The antibody covers a mostly helical face of the exodeoxyribonuclease 7 small subunit from Candidatus Cloacimonadota. Charged side chains lie among nonpolar ones across this surface, with a loop near the N-terminus at one edge.

Target sequence: MENTNPEELSFEEALKALEEIVDRLSNNANNLDEMLKLYARGVEYLKRCQAKLGEAEARIKILSEELPGKIQEMSNGS

Starting antibody variable domains: VH: EVKLVESGGGLVKPGGSLKLSCAASGFNFSSYEMSWIRQTPEKRLEWVATIMPDPDLKYYPDSVKGRFTISKDNARNTLYLQMSSLRSGDTALYYCTRLSLALLGLDVWGQGTTVTVSS VL: DVLMTQTPLSLPVSLGDQASISCRSSQSLTLSSTMTYLEWYLQKPGQSPKLLIYKASNRFSGVPDRFSGSGSGTDFTLKISRVEAEDLGVYYCFQNLYTPATFGSGTKLEIK

Folding the sequences together gives this model.
């Protein structure tokens, strides 16, 4: 069972939902209105994936600046 | 607190027009898919219109297509439903709803506003 | 259009009874990924509908564990293990996977 805050969608969940939509667009959509709605919802899942990647990139940047300082502290403490 | 409040309902003759409003608060309004759902006097629930975060993307069932227009004003956090060529079958309690993309479910509903179409 | 058929339309119960409500869709709501997208809503007297169950079996925030959803494909069940007075009202199943989004006709849970 997925333990999800109602307003929260993880990167993995958003990517899976996007993959489901791409599959439906490729294989199962039967009318234009359905295809357009699927596309629009796919765009929303893609935006969520991109936002999560941006958050991860920002976090990695912060950690990449912190890591040298941590290594230096470990050296000075020895 | 997340809240949706509808207004603008009333009594209208067949063929008439009416514009419903829904004031949203407590969330990032522009980022949500929003829908109007109506409840008939027989207590059936019917989907009426959806607008995506991109306000140019709008969807309607055949029963209202060409007569109803969903729109929104992101600066005012307000969703609208413009209704025209109203019929007795449009008599209902109209709810404003928000879609949770994570749940694919309508996680917030307003109290509704009543539209009565009568001769 | 995806037709959502609920049974029964009316379900009289005594407080403390188990209740079971069925929903059948005319099209599978289970995707090739095996994810199932079916919701249940409860409308208590004088209130707007409220989300109860999402993705067929997950309880929405604040929903008591006496509610359970199950099913996949085209057949779905909502169970209430011990009916309480606040559970009375009309239950609707709903799909928004396909356009147009559609509700079941409702099941009224009421006291015998």
């Amino acid at each position: 069972m997925e333990n999800t805050n109602p307003e929260e969608l993880s990167f993995e969940e958003a990517l899976k939902a996007l993959e489901e939509i791409v599959d439906r667009l490729s294989n199962n959509a039967n009318n234009l209105d359905e295809m357009l709605k699927l596309y629009a919802r796919g765009v929303e899942y893609l935006k969520r994936c991109q936002a999560k990647l941006g958050e991860a990139e920002a976090r990695i940047k912060i950690l990449s600046e912190e890591l040298p300082g941590k290594i230096q502290e470990m050296s000075n403490g020895s | 607190e997340v809240k949706l409040v509808e207004s603008g309902g009333g009594l209208v003759k067949p063929g008439g027009s009416l514009k419903l409003s829904c004031a949203a608060s407590g969330f990032n309004f522009s980022s949500y898919e929003m829908s109007w759902i109506r409840q008939t006097p027989e207590k059936r629930l019917e989907w009426v219109a959806t607008i995506m975060p991109d306000p140019d993307l709008k969807y309607y069932p055949d029963s209202v297509k060409g007569r109803f227009t969903i729109s929104k004003d992101n600066a005012r956090n307000t969703l609208y439903l413009q209704m025209s060529s109203l019929r007795s079958g449009d008599t209902a309690l109209y709810y404003c709803t928000r879609l949770s993309l994570a749940l694919l479910g309508l996680d917030v509903w307003g109290q509704g506003t009543t539209v009565t179409v009568s001769s | 259009d995806v037709l959502m058929t609920q049974t029964p339309l009316s379900l009289p119960v005594s407080l403390g009874d188990q209740a079971s409500i069925s929903c059948r869709s005319s099209q599978s709501l289970t995707l090739s990924s095996t994810m199932t997208y079916l919701e249940w809503y409860l409308q208590k007297p004088g209130q707007s509908p409220k989300l109860l169950i999402y993705k067929a079996s997950n309880r929405f925030s604040g929903v008591p564990d006496r509610f359970s959803g199950s099913g996949s494909g085209t057949d779905f069940t909502l169970k209430i293990s011990r009916v309480e007075a606040e559970d009375l009202g009309v239950y609707y199943c709903f799909q928004n996977l396909y356009t147009p989004a559609t509700f079941g006709s409702g099941t009224k849970l009421e006291i015998k």

All structures and effects here are computed, not measured: a model predicts each complex and scores its interface. Each design is compared with the template, the best design so far. Numbering runs sequentially along each chain. Antibody residues are marked heavy or light, and unmarked residues belong to the target.

The first design combines heavy Pro53→Phe with heavy Leu103→Lys, and it scores far below the template. Heavy Pro53 originally rests against Glu44, and heavy Leu103 against Pro6. The model cannot place the variant reliably, so its contacts are unknown. A bulky ring may distort CDR-H2, or a charge may sit poorly beside Pro6.

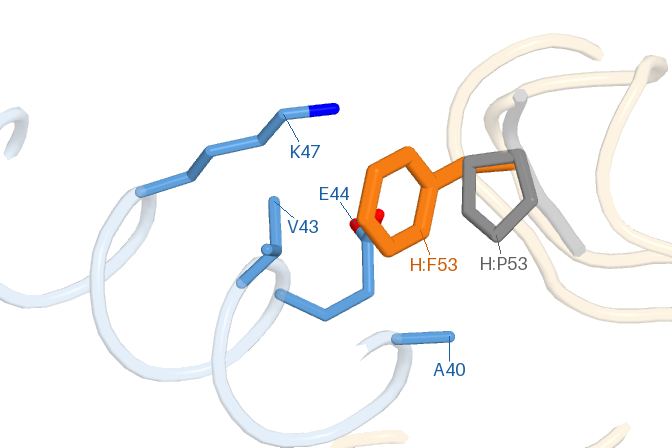
Heavy Pro53→Phe, overlaid on the template's pose near Ala40, Val43, Glu44 and Lys47, with the old side chain gray, the new one orange and the target's residues blue. These views use one predicted model apiece and draw its polar contacts as dashes; the description keeps to bonds found in a majority of the models.

Heavy Leu101→Val with heavy Asp107→Phe is predicted to weaken binding. In the template, heavy Leu101 lies against Arg41, Glu44 and Tyr45, while heavy Asp107 sits close to the like-charged Glu7. No dependable pose emerges, but the shorter valine may lose more than removing that repulsion gains.

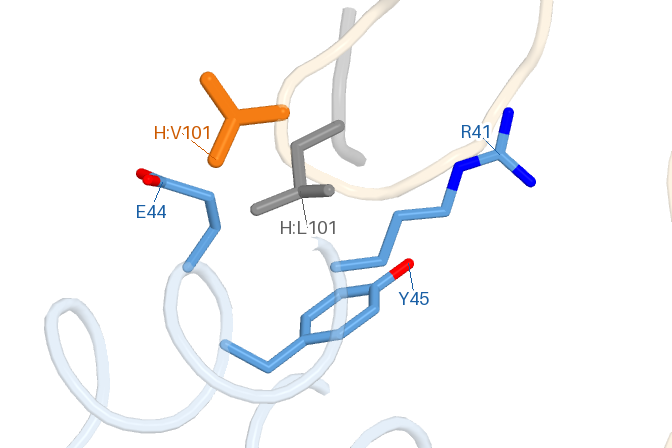
Heavy Leu101→Val, with Arg41, Glu44 and Tyr45.

Pairing heavy Ser100→Gly with heavy Leu104→Phe is expected to hurt badly. The serine only grazes Pro6, and the leucine leans on Arg41. The new placement is uncertain. Glycine could loosen CDR-H3, and phenylalanine could crowd the arginine.

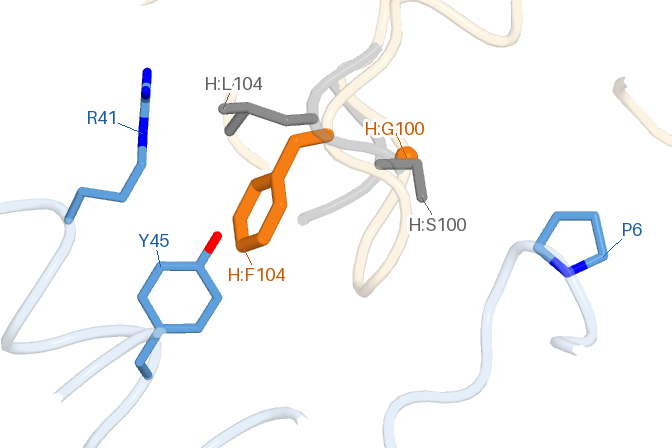
Heavy Leu104→Phe and heavy Ser100→Gly, overlaid on the template's pose near Pro6, Arg41 and Tyr45.

With heavy Glu33→Gly, heavy Ala102→Val and light Lys55→His, the antibody is much less likely to bind, by the model. Glycine removes heavy Glu33's salt bridge to Arg41, and valine adds bulk where heavy Ala102 meets Leu9. Light Lys55 has no lasting contact to lose. The salt bridge is a plausible cause, though the model finds no trustworthy pose.

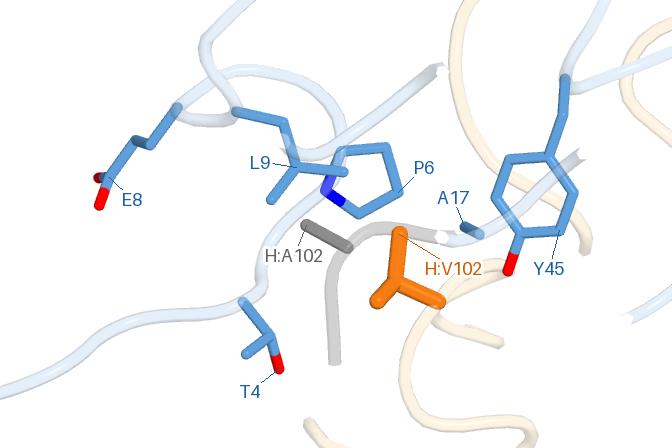
Heavy Ala102→Val, with Pro6, Glu8, Leu9 and Tyr45 among the target residues shown.

Heavy Glu33→Leu plus heavy Leu99→Tyr is far inferior by the score. Leucine cannot pair with Arg41's charge, and tyrosine enlarges a side chain that only brushes the same arginine. Again the pose is unresolved. Both designs lacking heavy Glu33 fare badly, which suggests that its charge matters, although neither changes it alone.

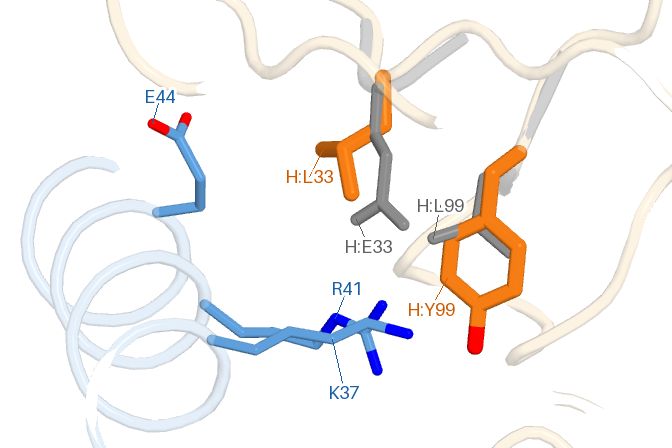
Heavy Glu33→Leu and heavy Leu99→Tyr, overlaid on the template's pose near Lys37, Arg41 and Glu44.

The design with heavy Leu57→Tyr and heavy Ser100→Thr scores below the template. The tyrosine settles against Ala40, which the leucine hardly reached, while the threonine loses the serine's faint contact with Pro6. The pose shifts. Heavy Leu103 gains Tyr45, but heavy Leu101 slips off Glu44 and Tyr45, and heavy Arg98 loses its salt bridge to Glu7. The local gain seems to be outweighed by losses in CDR-H3.

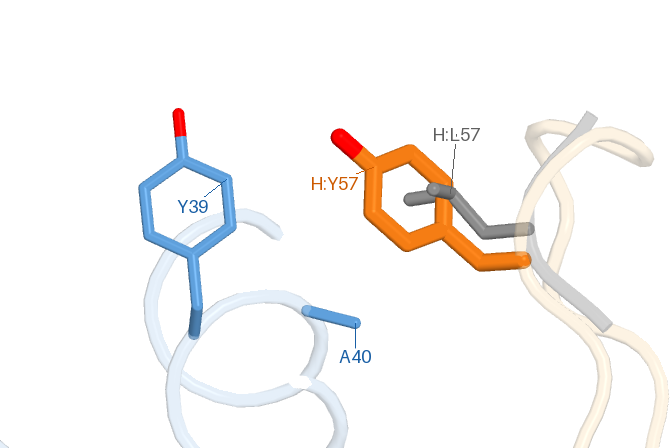
Heavy Leu57→Tyr, with Tyr39 and Ala40.

Together, heavy Pro53→Met and light Leu97→Phe are expected to hurt. The template's proline meets Glu44, and light Leu97 touches Arg24 and hydrogen-bonds to it through its backbone. Without a reliable pose, the contacts cannot tell us which mutation is responsible.

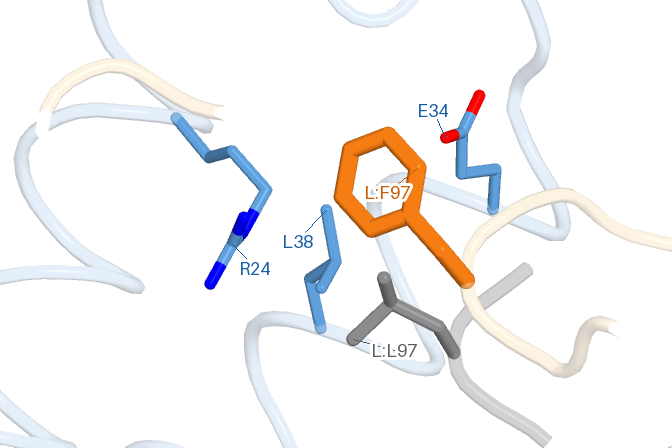
Light Leu97→Phe, with Arg24, Glu34 and Leu38.

Weaker binding is predicted for heavy Leu103→Arg with light Thr99→Ser. The arginine trades nonpolar contact with Pro6 for a hydrogen bond to its backbone. The serine keeps none of the threonine's hydrogen bonds to Glu34 and Lys37, perhaps because it moves more freely without the methyl group. Heavy Ser100 gains a bond to Glu7, but light Leu31 and light Ser33 both lose Glu20.

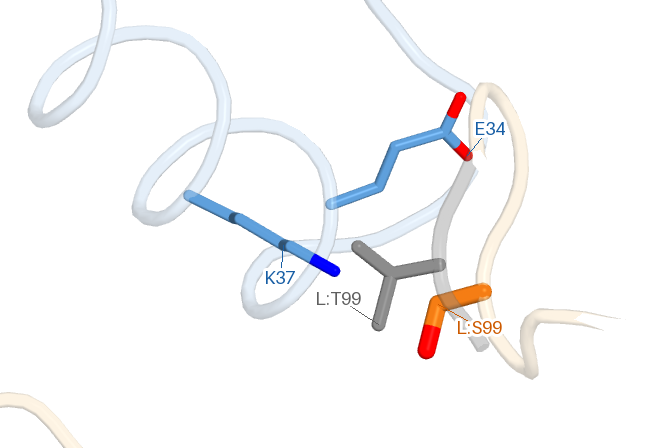
Light Thr99→Ser, with Glu34 and Lys37.

Heavy Tyr32→Asn with light Leu31→Phe scores about level with the template. The asparagine gives up a marginal contact with Glu7. The phenylalanine keeps the leucine's contacts with Glu20 and Arg24 and extends to Ile21 and Leu38. Meanwhile, hydrogen bonds from light Ser32 to Asp23 and from light Ser33 to Glu20 disappear, possibly cancelling the extra packing. The template is unchanged.

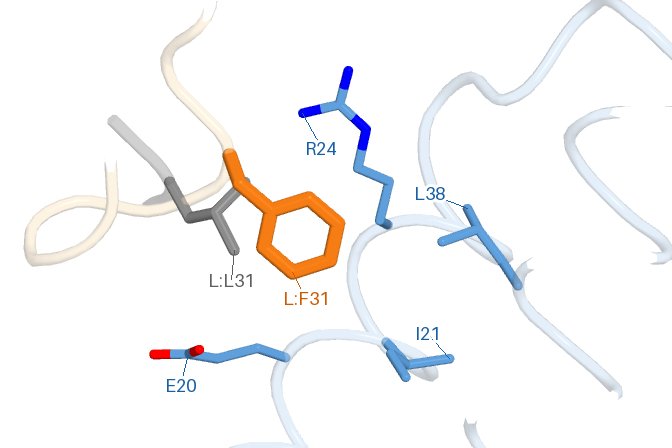
Light Leu31→Phe, with Glu20, Ile21, Arg24 and Leu38.

By the model, heavy Tyr59→Lys with light Tyr37→Trp is far less likely to bind. Heavy Tyr59 covers Leu36 and Lys37 and hydrogen-bonds to Leu36's backbone, while light Tyr37 bonds to Glu20. The variant has no settled pose. Lysine would put a positive charge beside Lys37, and tryptophan may be too large for its space.

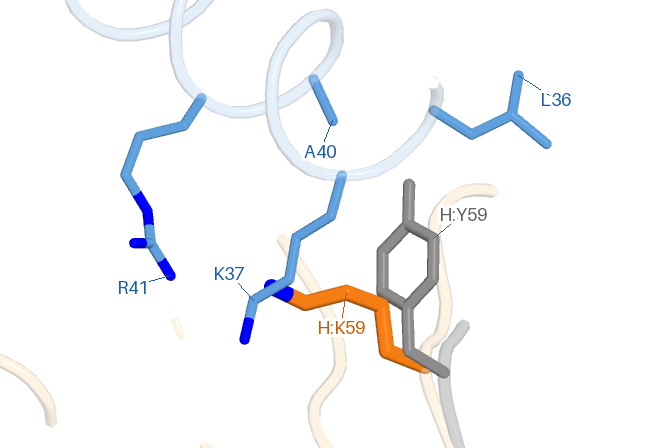
Heavy Tyr59→Lys, overlaid on the template's pose near Leu36, Lys37, Ala40 and Arg41.

Heavy Tyr59→Arg and light Leu97→Gln together score far below the template. A cation again replaces the ring over Leu36 and Lys37, and a polar amide replaces the leucine beside Arg24. This pose is also unreliable, but the two designs suggest that positive charge suits heavy position 59 poorly.

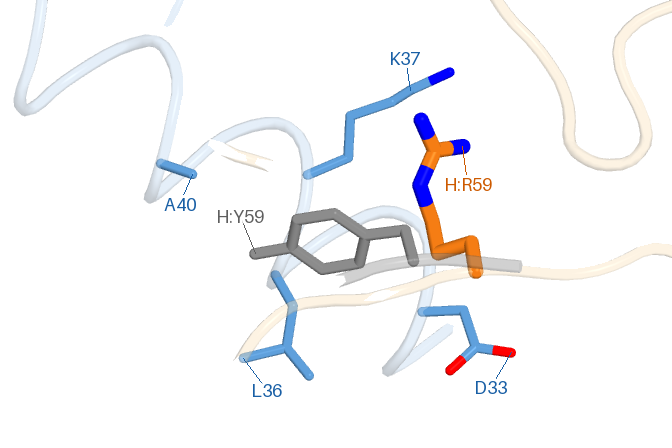
Heavy Tyr59→Arg, with Asp33, Leu36, Lys37 and Ala40.

Light Met35→Phe with light Pro100→Thr is predicted to strengthen binding. The methionine touches Glu20, whereas the ring spans Lys16 as well, probably lying on the nonpolar stems of these charged side chains. Light position 100 makes no steady contact before or after, yet CDR-L3 rearranges. Light Asn96 gains a hydrogen bond to Arg41, and light Tyr98 bonds to Arg24 and Lys37, while light Leu97 releases Arg24. Either mutation could drive the gain, and both enter the new template.

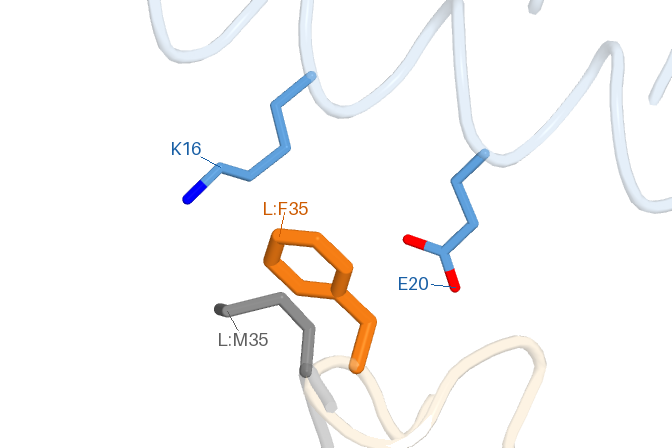
Light Met35→Phe, with Lys16 and Glu20.

Light Tyr37→Phe plus light Tyr98→Leu is expected to hurt considerably. Without its hydroxyl, light position 37 loses the bond to Glu20 and merely skims Arg41. The leucine keeps a backbone bond to Lys37 but leaves Arg24 and the target's Met35 for Glu34. Light Phe35 also swaps Lys16 for Ala17, and heavy Tyr59 loses Leu36, so the cost may be spread across the interface.

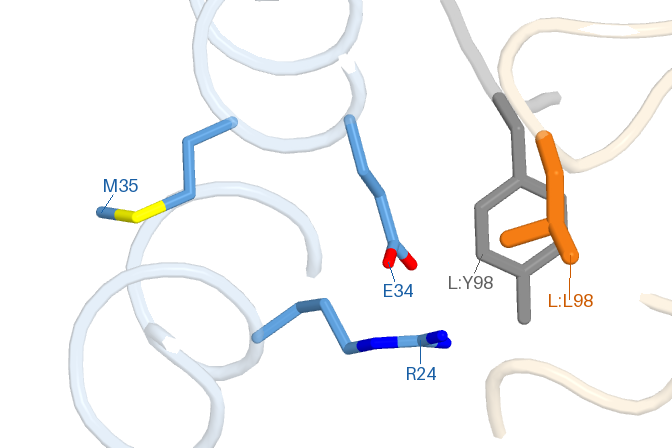
Light Tyr98→Leu, with the target's Arg24, Glu34 and Met35.

The design carrying heavy Tyr59→Phe and light Thr36→Ile is superior by the score. The phenylalanine stays on Leu36 and Lys37 and also reaches Ala40, suggesting that the ring matters more here than the hydroxyl. Light position 36 stays clear of the target, so any effect is presumably indirect. Heavy Thr50 now meets Lys37, heavy Leu99 meets Arg41, and light Phe35 adds Ala17. Light Tyr37's bond to Glu20 is lost, so it appears dispensable. Both mutations carry forward.

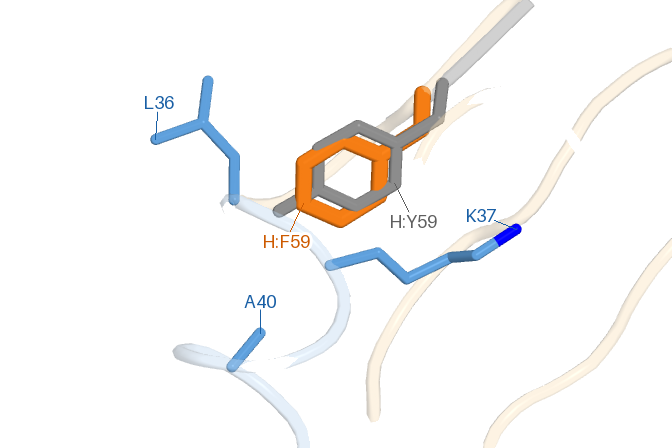
Heavy Tyr59→Phe, with Leu36, Lys37 and Ala40.

Light Leu97→Phe, light Tyr98→Phe and light Thr99→Asn together score above the template. Light position 97, which by now faces Leu38, keeps that nonpolar contact. Light Phe98 gives up the tyrosine's bond to Arg24, though light Thr30's backbone picks one up. Like the threonine in this template, the asparagine bonds to the backbone of Asp33, Glu34, Leu36 and Lys37, a job well suited to an amide. Heavy Met52 gains Lys37, but these modest changes do not clearly explain the improvement. All three mutations are kept, including light Leu97→Phe, whose earlier poor showing may reflect its partner mutation or its surroundings.

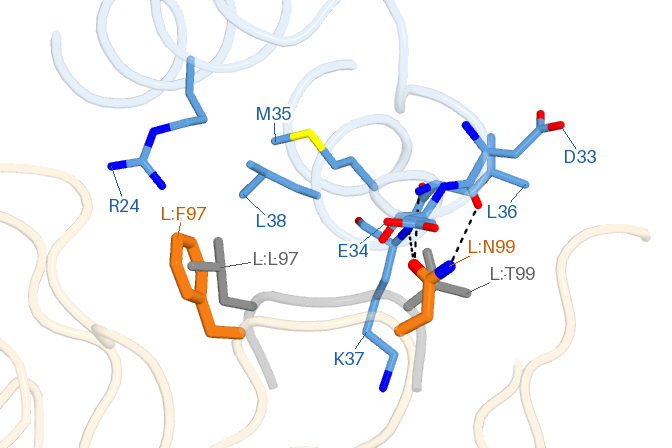
Light Thr99→Asn and light Leu97→Phe, with Arg24 and the target stretch from Asp33 to Leu38.

This design is the best overall and scores far above the start, with a confidently predicted interface. It carries heavy Tyr59→Phe and light Met35→Phe, Thr36→Ile, Leu97→Phe, Tyr98→Phe, Thr99→Asn and Pro100→Thr.

Final sequence: VH: EVKLVESGGGLVKPGGSLKLSCAASGFNFSSYEMSWIRQTPEKRLEWVATIMPDPDLKFYPDSVKGRFTISKDNARNTLYLQMSSLRSGDTALYYCTRLSLALLGLDVWGQGTTVTVSS VL: DVLMTQTPLSLPVSLGDQASISCRSSQSLTLSSTFIYLEWYLQKPGQSPKLLIYKASNRFSGVPDRFSGSGSGTDFTLKISRVEAEDLGVYYCFQNFFNTATFGSGTKLEIK

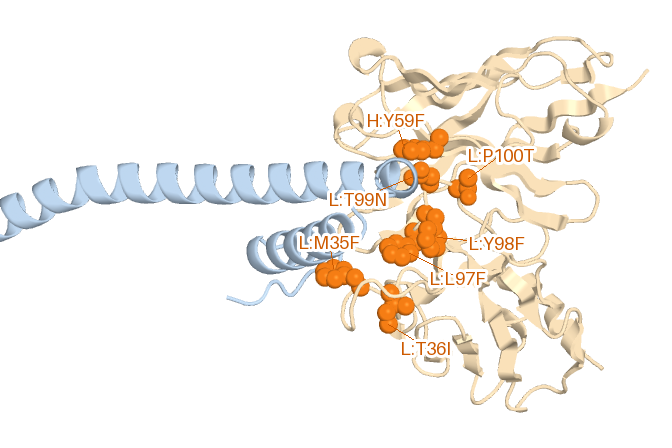
The final complex, with the target pale blue, the antibody pale orange and the side chains that differ from the start as orange spheres.

For this target, the predictions favor nonpolar cover over its side chains, anchored by selected polar bonds. Arg41 takes an acid at heavy position 33 and hydrogen bonds from light Asn96. Heavy Leu101 spans Arg41, Glu44 and Tyr45, while heavy Ala102 and heavy Leu103 cover the loop around Pro6 and Leu9. Phenylalanine fits at heavy 59 over Leu36 and Lys37, at light 35 over Lys16, Ala17 and Glu20, and at light 97 against Leu38. At light 99, asparagine or threonine can bond to the backbone around Glu34.

The predictions disfavor designs that remove heavy Glu33, replace heavy Pro53, shorten heavy Leu101, put positive charge at heavy 59 or 103, or place serine at light 99 or leucine at light 98. Since every design changes more than one residue, each single-position preference remains an inference.